# Designing an antibody against L-aspartate semialdehyde sulfurtransferase

The target is the iron-sulfur subunit of L-aspartate semialdehyde sulfurtransferase from Methanocaldococcus jannaschii.

Target sequence: MRKRVYYWTDSEHINKPVISDTILNTGVKINILKAKVEPQEAFLILELFGSKETIEKALNYLSKFGEVEEISKVIKRDLEKCVHCGCCITQCPINVIYMDEDYNVVFKEEDCVGCKNCLKACPFKAIEIFE

Starting Fv (heavy chain HC and light chain LC, each numbered sequentially): VH: EVQLVQSGAEVKKPGSSVKVSCKASGGTYRIYAISWVRQAPGQGLEWMGAIRFIDGKTNYAQKFQGRVTITADESTSTAYMELSSLRSEDTAVYYCARQLYRGGPLDYWGQGTLVTVSS VL: NFMLTQPHSVSESPGKTVTISCTRSSGDIDIAFVQWYQQRPGSAPTTVIYEDNKRPSGVPDRFSGSIDSSSNSASLTISGLKTEDEADYYCQSSPGYKKPLVFGGGTKLTVL

Folding the sequences together gives this model.
Amino acid sequence: MRKRVYYWTDSEHINKPVISDTILNTGVKINILKAKVEPQEAFLILELFGSKETIEKALNYLSKFGEVEEISKVIKRDLEKCVHCGCCITQCPINVIYMDEDYNVVFKEEDCVGCKNCLKACPFKAIEIFE
Amino acid sequence: EVQLVQSGAEVKKPGSSVKVSCKASGGTYRIYAISWVRQAPGQGLEWMGAIRFIDGKTNYAQKFQGRVTITADESTSTAYMELSSLRSEDTAVYYCARQLYRGGPLDYWGQGTLVTVSS
Amino acid sequence: NFMLTQPHSVSESPGKTVTISCTRSSGDIDIAFVQWYQQRPGSAPTTVIYEDNKRPSGVPDRFSGSIDSSSNSASLTISGLKTEDEADYYCQSSPGYKKPLVFGGGTKLTVL
Repeated sequence: MRKRVYYWTDSEHINKPVISDTILNTGVKINILKAKVEPQEAFLILELFGSKETIEKALNYLSKFGEVEEISKVIKRDLEKCVHCGCCITQCPINVIYMDEDYNVVFKEEDCVGCKNCLKACPFKAIEIFE
Repeated sequence: EVQLVQSGAEVKKPGSSVKVSCKASGGTYRIYAISWVRQAPGQGLEWMGAIRFIDGKTNYAQKFQGRVTITADESTSTAYMELSSLRSEDTAVYYCARQLYRGGPLDYWGQGTLVTVSS
Repeated sequence: NFMLTQPHSVSESPGKTVTISCTRSSGDIDIAFVQWYQQRPGSAPTTVIYEDNKRPSGVPDRFSGSIDSSSNSASLTISGLKTEDEADYYCQSSPGYKKPLVFGGGTKLTVL
């Protein structure tokens, strides 16, 4: 199974090797899709692989040292504003945005994790993310 | 020094609502949540819900879902708990309490607000 | 959903040791941190143990916390019991993934 989550480490545990300890304690495989580290907190987008039981054990362990939130964001593109410039393509950390053979920008919306990088990069404000 | 100061005692009729305030002062400003916990006379502690300060997201105990609303005003460092459709069994002391981080304790508590529901 | 079960009351003489149990009804006790609070009559609770076994500043080292995975329980142990330790004690499970914050039913400690 695969599950994607947001994870914020708290200020009391910012220096703890939480990802390493989670893997060692549960056997889950973790892919880090985005990381933003600040002096008193870290924000991660994590992708967990394992059985349903292994993933739940991992999420419980992570929750001891921070906040876990499921990803439920919906990305939409206003096709009247989008000019297919491609500025958003390089901003997607999980490669859900690409250009097709006709030079149209295509979004695999179902794979989106709602990181907002593409929204911030769009010069025509054509991208919206709803929660 | 962290302090949580709550609004004063209230006497309410069944079917009405109450809104209790909790003003935070001093200490750190990067907290995880404010929780609301009640205690009926002679009874134990009962968690009602919390509001996260990073995004204002609320989490409510199932027992209170639909009757409780927790809000915060960041500009005044004040959290609010509103309980509607009051019944006599809602007579209790209502506490707010600070949680600095998710896995942590409720490390500072308000003085408590007695809410009495009587006909 | 789960419950944390504590004995309703415990009593012991000054200078002795008392242990208050906190048993989790479903799911593993160690999936979330356990906190312990002391509440004296007419006062708000105060933390005596956090993160299973840590003491806040100002709490005497005669207060200790432990986890027993085999019995699915947490314990608060107070050694060298003093009359000022007479209070209500609550265990609490911190929020886990998709789980609410939960208090135990409370234990009245009497120091005879």

All structures and mutation effects here come from computational prediction, not measurement.

## The CDR3 loops and their neighbors

What happens on mutating HC tyrosine 101 to phenylalanine, HC arginine 102 to proline, LC isoleucine 31 to asparagine and LC lysine 98 to serine? In the starting design, our first reference, HC Tyr101 lies against target Asp10, Glu12 and His13, and LC Ile31 against target Asn60. HC Arg102 and LC Lys98 form salt bridges to target Glu67 and Glu70, respectively. The design underperforms in silico and has no reliable pose, perhaps through lost charge pairing.

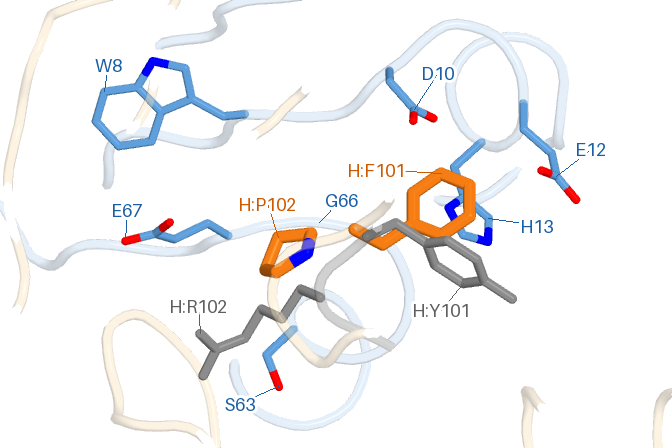
HC tyrosine 101 to phenylalanine and arginine 102 to proline near target Asp10, Glu12, His13 and Glu67, with old side chains gray, new ones orange and target residues blue. Each close-up shows one of several predicted models, with close polar atoms joined by dashes; the discussion ignores those that don't recur across predictions.

What about HC arginine 52 to asparagine, HC leucine 100 to alanine, LC aspartate 30 to threonine and LC serine 94 to asparagine? HC Arg52 pairs with target Glu67 and Glu69, HC Leu100 grazes target Glu12, and the LC Asp30 backbone hydrogen-bonds to target Lys64. LC Ser94 has no stable contact. This set also underperforms. Its placement is uncertain, but neutral asparagine cannot replace arginine's salt bridges.

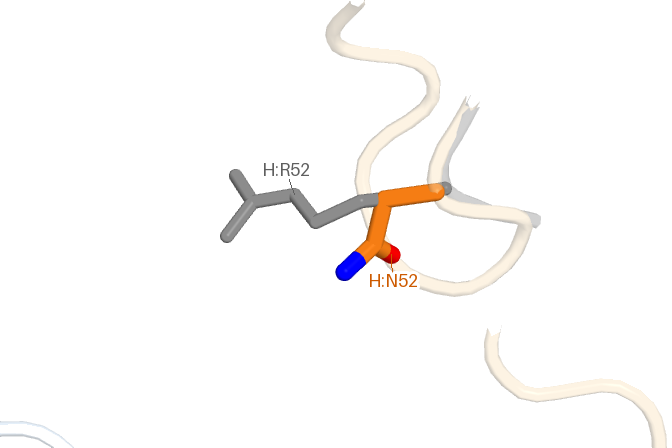
HC arginine 52 to asparagine, with the old binder overlaid on the new pose.

How do HC tyrosine 32 to glutamate, LC isoleucine 31 to glutamate, LC tyrosine 97 to glutamine and LC lysine 98 to asparagine fare? HC Tyr32 hydrogen-bonds to target Glu67, while LC Tyr97 covers target Leu59, Asn60, Val68 and Glu70, a patch shared with LC Ile31 and Lys98. They underperform, leaving no dependable pose. Losing aromatic rings and adding acids probably suits this glutamate-rich surface poorly.

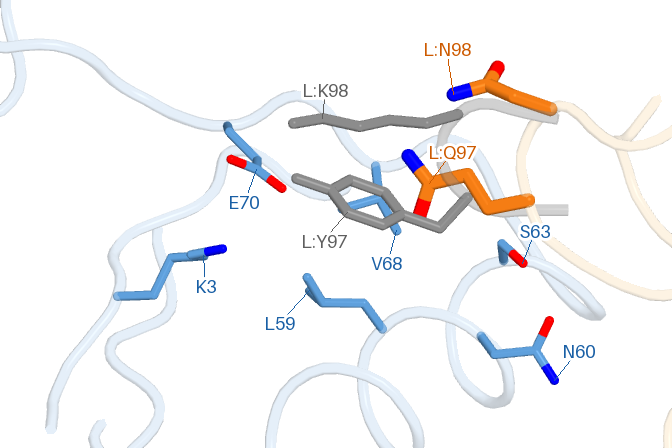
LC tyrosine 97 to glutamine and lysine 98 to asparagine near target Leu59, Asn60, Val68 and Glu70.

What follows from HC arginine 30 to serine with HC isoleucine 54 to phenylalanine? The arginine brushes target Glu41, and the isoleucine has no regular partner. The design roughly matches the reference, which stays. No clear pose emerges, though neither old residue seems to have much to lose.

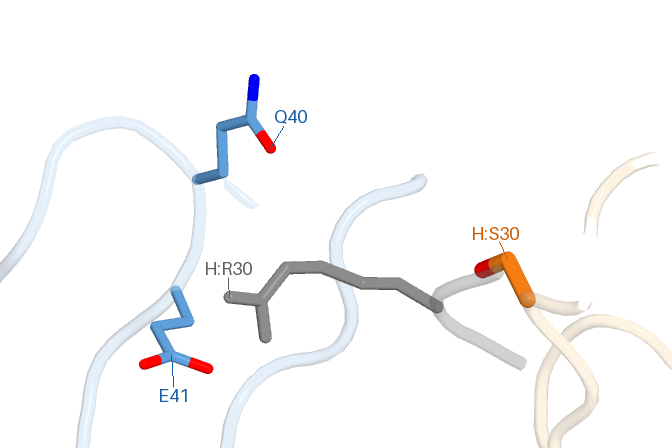
HC arginine 30 to serine near target Gln40 and Glu41.

What if we mutate HC isoleucine 54 to glutamate, HC tyrosine 101 to arginine, HC arginine 102 to glutamine and LC phenylalanine 33 to glutamine? LC Phe33 rests on target Lys64 and Phe65, while HC Tyr101 and Arg102 meet the target's Asp10 loop and Glu67. The result is about level, so the reference stands. The new arginine might offset the lost one, but the pose is too uncertain to tell.

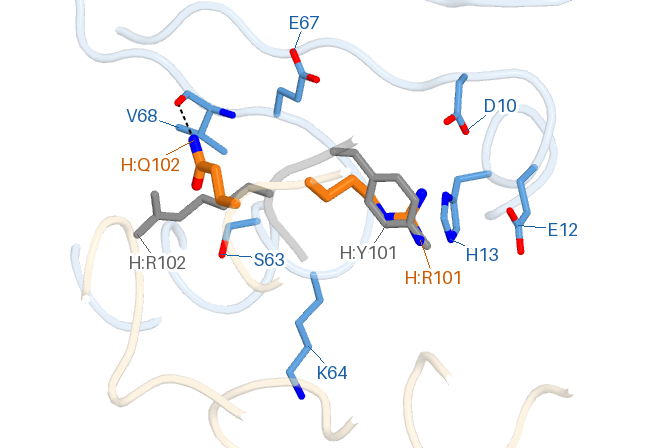
HC tyrosine 101 to arginine and arginine 102 to glutamine, overlaid on the new pose near target Asp10, Glu12 and Glu67.

How does HC arginine 30 to serine combine with HC tyrosine 101 to phenylalanine? The old residues touch target Glu41 and the Asp10 loop, respectively. This pair underperforms in silico, without a trustworthy pose. The tyrosine hydroxyl may matter in this setting, although its loss is not isolated.

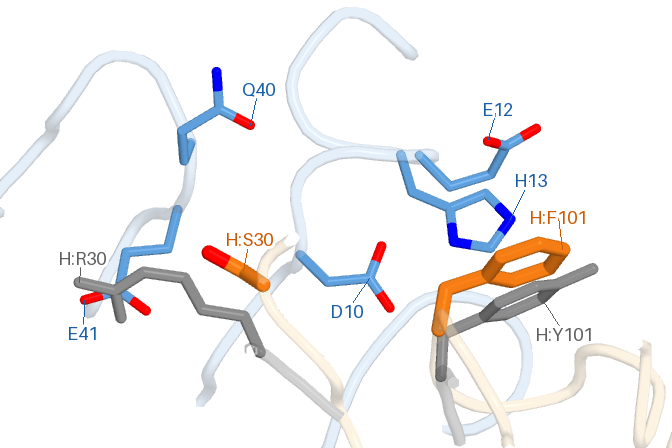
HC tyrosine 101 to phenylalanine and arginine 30 to serine near target Asp10, His13 and Glu41.

What comes of HC lysine 57 to threonine, HC tyrosine 101 to glycine, HC aspartate 107 to lysine and LC alanine 32 to serine? Besides the tyrosine's loop contacts, HC Lys57 forms a salt bridge to target Glu69 and LC Ala32 skims target Lys64. HC Asp107 has no lasting contact. The design underperforms and cannot be placed confidently, with the lost salt bridge one plausible cost.

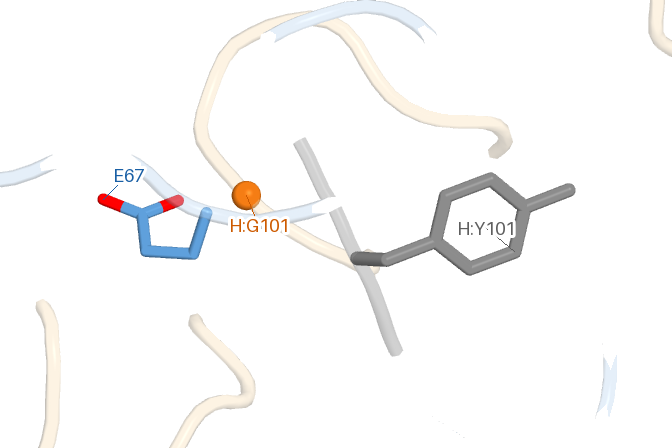
HC tyrosine 101 to glycine, overlaid on the new pose near target Glu67.

And HC arginine 30 to histidine, HC lysine 57 to leucine, HC tyrosine 101 to lysine and LC isoleucine 31 to asparagine? In order, the originals meet target Glu41, Glu69, the Asp10 loop and Asn60. Again the design underperforms. Its geometry is unresolved, but leucine offers target Glu69 no positive partner, which may contribute.

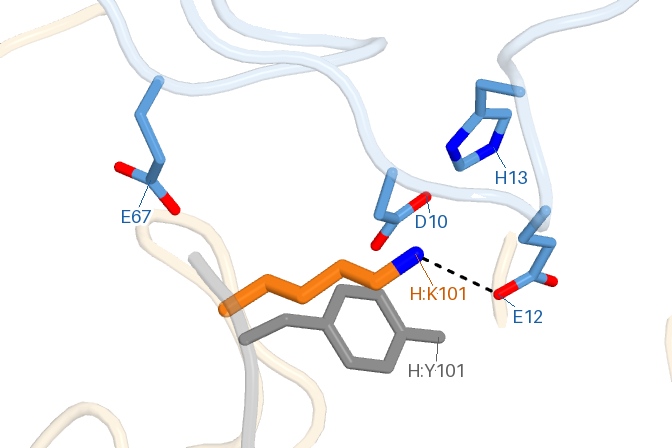
HC tyrosine 101 to lysine, overlaid on the new pose near target Asp10, Glu12, His13 and Glu67.

What do HC lysine 57 to histidine, HC arginine 102 to lysine, LC isoleucine 31 to threonine and LC tyrosine 97 to threonine do? The HC residues pair with target Glu69 and Glu67, and both LC residues touch target Asn60. Together the mutations underperform, with no settled pose. Threonine is probably too short to cover the tyrosine's patch, and histidine is mostly uncharged.

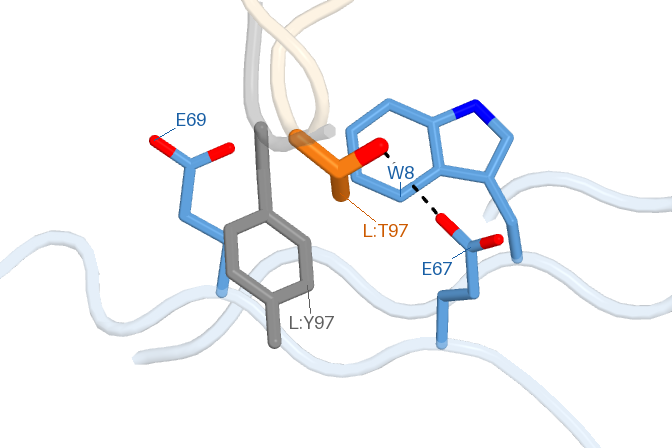
LC tyrosine 97 to threonine, overlaid on the new pose near target Trp8, Glu67 and Glu69.

## The CDR1 loops and the rim

What is the effect of HC tyrosine 29 to leucine, LC aspartate 30 to glycine, LC serine 94 to asparagine and LC lysine 99 to proline? Only LC Asp30 has a steady partner, target Lys64. The design underperforms in silico. Its pose is unreliable, though glycine and proline could disturb the LC loop shapes.

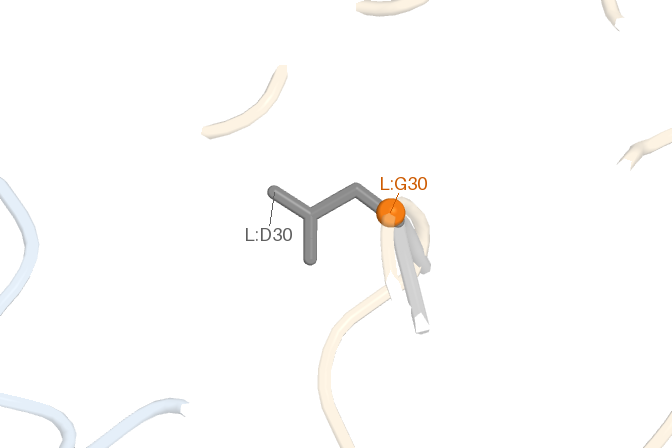
LC aspartate 30 to glycine, with the old binder overlaid on the new pose.

How about HC arginine 30 to serine, HC leucine 100 to proline, HC tyrosine 101 to glycine and LC proline 95 to asparagine? The tyrosine lies on the target's Asp10 loop, while the others graze target Glu41, Glu12 and Ser63, respectively. This design outperforms in silico and becomes the reference. Of the new residues, only HC Gly101 keeps even a faint contact, with target Asp10. LC Tyr97 gains a hydrogen bond to target Glu56, LC Lys98 loses its salt bridge, and LC Glu51 nears the like-charged target Glu12. The serine and glycine both appear in underperforming designs, so the combination may matter, perhaps by reshaping HC CDR3.

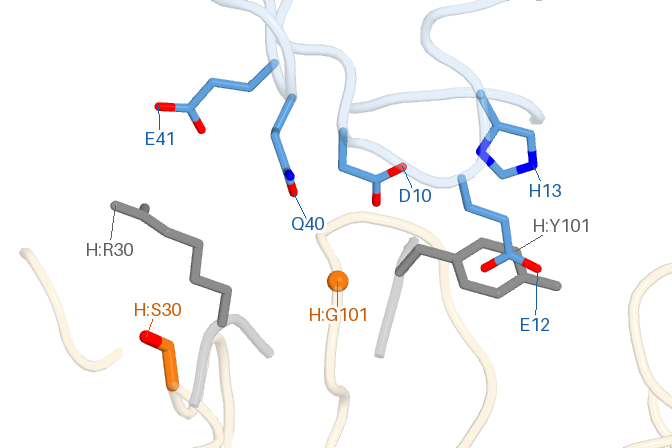
HC tyrosine 101 to glycine and arginine 30 to serine near target Asp10, Glu12, His13 and Glu41.

Where do HC tyrosine 29 to leucine, HC glycine 101 to serine, HC aspartate 107 to glutamate and LC aspartate 30 to glycine lead? HC Gly101 brushes target Asp10, LC Asp30 bonds to target Lys64, and the others lack stable contacts. The design underperforms by a wide margin and has no credible pose. A flexible glycine may loosen the LC backbone hydrogen bond, but any of the mutations could contribute.

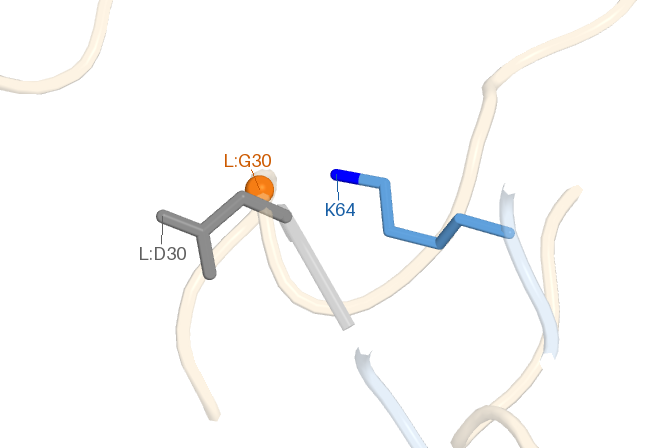
LC aspartate 30 to glycine near target Lys64.

## Around target Trp8 and Glu67

What happens with HC isoleucine 54 to phenylalanine and HC aspartate 107 to glutamate? Neither original touches the target consistently. The pair outperforms the reference and is carried forward. HC Phe54 now lies against target Trp8, LC Lys99 meets target Glu67, and LC Glu51 no longer crowds target Glu12. Aromatic packing is the likelier cause, since HC Glu107 finds no steady partner, although an earlier design with this phenylalanine only ties.

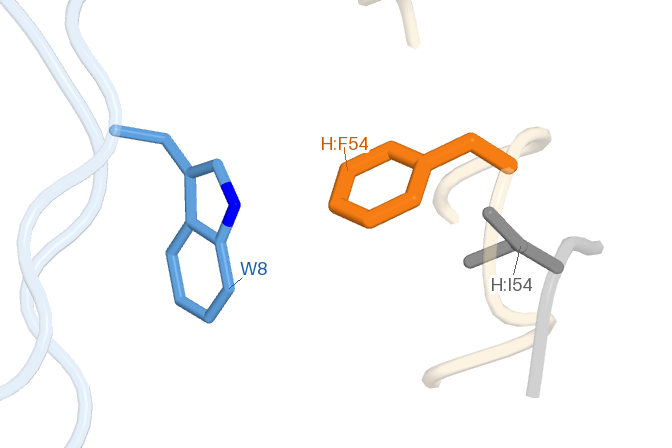
HC isoleucine 54 to phenylalanine near target Trp8.

What about LC asparagine 53 to lysine with LC lysine 99 to proline? The asparagine has no regular contact, while LC Lys99 touches target Glu67 and hydrogen-bonds to the target Val68 backbone. Performance is about unchanged, and the reference stays. Neither new residue engages the target. LC Lys54 gains a salt bridge to target Glu12 and HC Gly103 a backbone hydrogen bond to target Ser63, possibly balancing contacts that HC Arg52 and Arg102 lose with target Glu67.

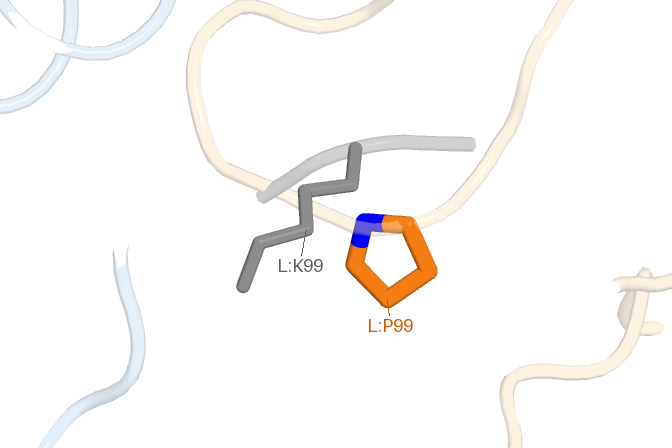
LC lysine 99 to proline, with the old binder overlaid on the new pose.

How does HC tyrosine 29 to leucine fare alongside LC lysine 99 to proline? In this reference the tyrosine rests on target Gln40, and the lysine meets target Glu67 and Val68. The design underperforms badly in silico. Neither replacement holds a contact, although HC Ile31 and Tyr32 reach target Asp10 and HC Arg102 bonds to the target Val68 backbone. Since the previous design tolerates the proline, suspicion falls on losing the tyrosine ring.

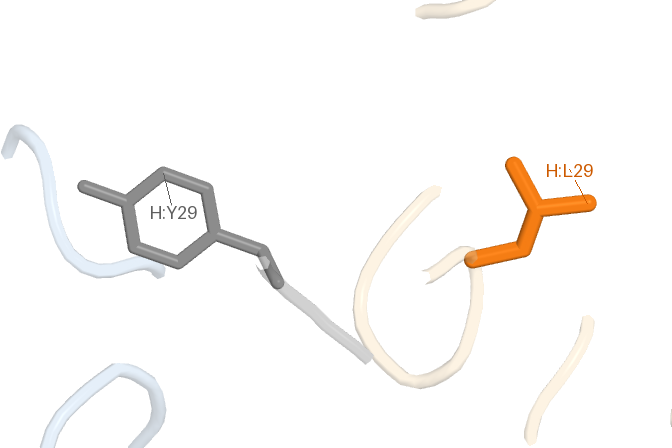
HC tyrosine 29 to leucine, with the old binder overlaid on the new pose.

And HC glycine 101 to phenylalanine with LC lysine 99 to proline? The glycine only skims target Asp10 and Glu67, and the lysine again meets target Glu67 and Val68. This design slightly outperforms the reference and replaces it. HC Phe101 settles against target Phe65, Gly66 and Glu67, a different patch from the starting tyrosine's. That packing may just outweigh the lost lysine contacts and the return of LC Glu51 toward target Glu12.

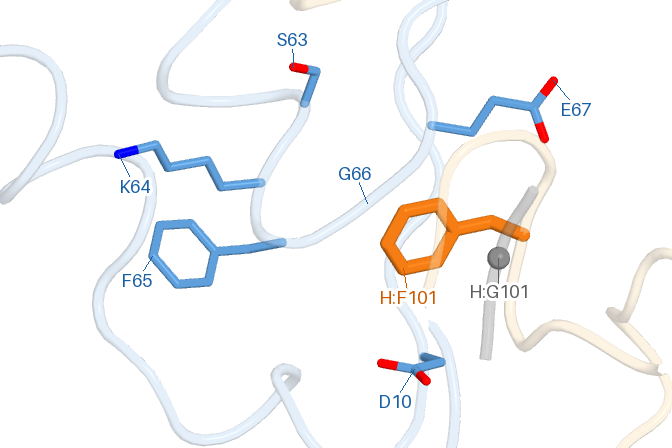
HC glycine 101 to phenylalanine near target Phe65, Gly66 and Glu67.

## The whole interface

This last reference is the best overall, carrying HC Ser30, Phe54, Pro100, Phe101 and Glu107 with LC Asn95 and Pro99. It far outperforms the start in silico, with moderate confidence in its predicted interface.

Final sequence: VH: EVQLVQSGAEVKKPGSSVKVSCKASGGTYSIYAISWVRQAPGQGLEWMGAIRFFDGKTNYAQKFQGRVTITADESTSTAYMELSSLRSEDTAVYYCARQPFRGGPLEYWGQGTLVTVSS VL: NFMLTQPHSVSESPGKTVTISCTRSSGDIDIAFVQWYQQRPGSAPTTVIYEDNKRPSGVPDRFSGSIDSSSNSASLTISGLKTEDEADYYCQSSNGYKPPLVFGGGTKLTVL

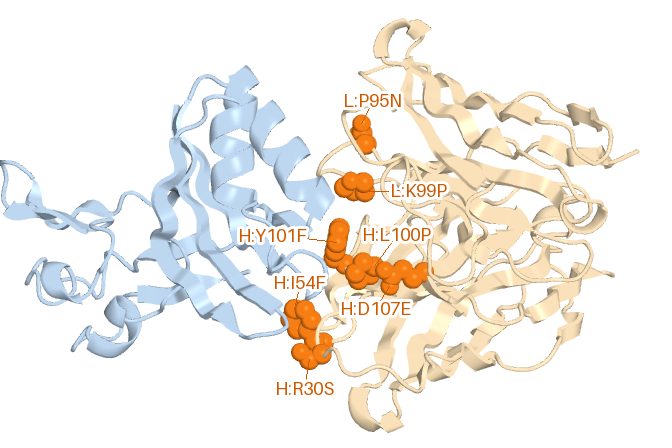
The final complex, with the target pale blue, the binder pale orange and side chains that differ from the start as orange spheres.

The predictions favor positive side chains at HC 52, 57 and 102 facing target Glu67 and Glu69, although one design tolerates losing HC Arg102 while gaining an adjacent arginine. They favor aromatic rings at HC 29 against target Gln40, HC 54 against target Trp8, and LC 97 across target Glu56, Leu59, Asn60, Val68 and Glu70. HC 101 depends on context: phenylalanine appears useful only in the later background containing HC Pro100. LC Asp30 and Ile31 are worth keeping against target Lys64 and Asn60.

The predictions discourage removing the charge at HC 52 or 57, shrinking HC Tyr29 or LC Tyr97, and placing glycine at LC 30 or polar residues at LC 31. Every design combines mutations, so each of these preferences remains an inference.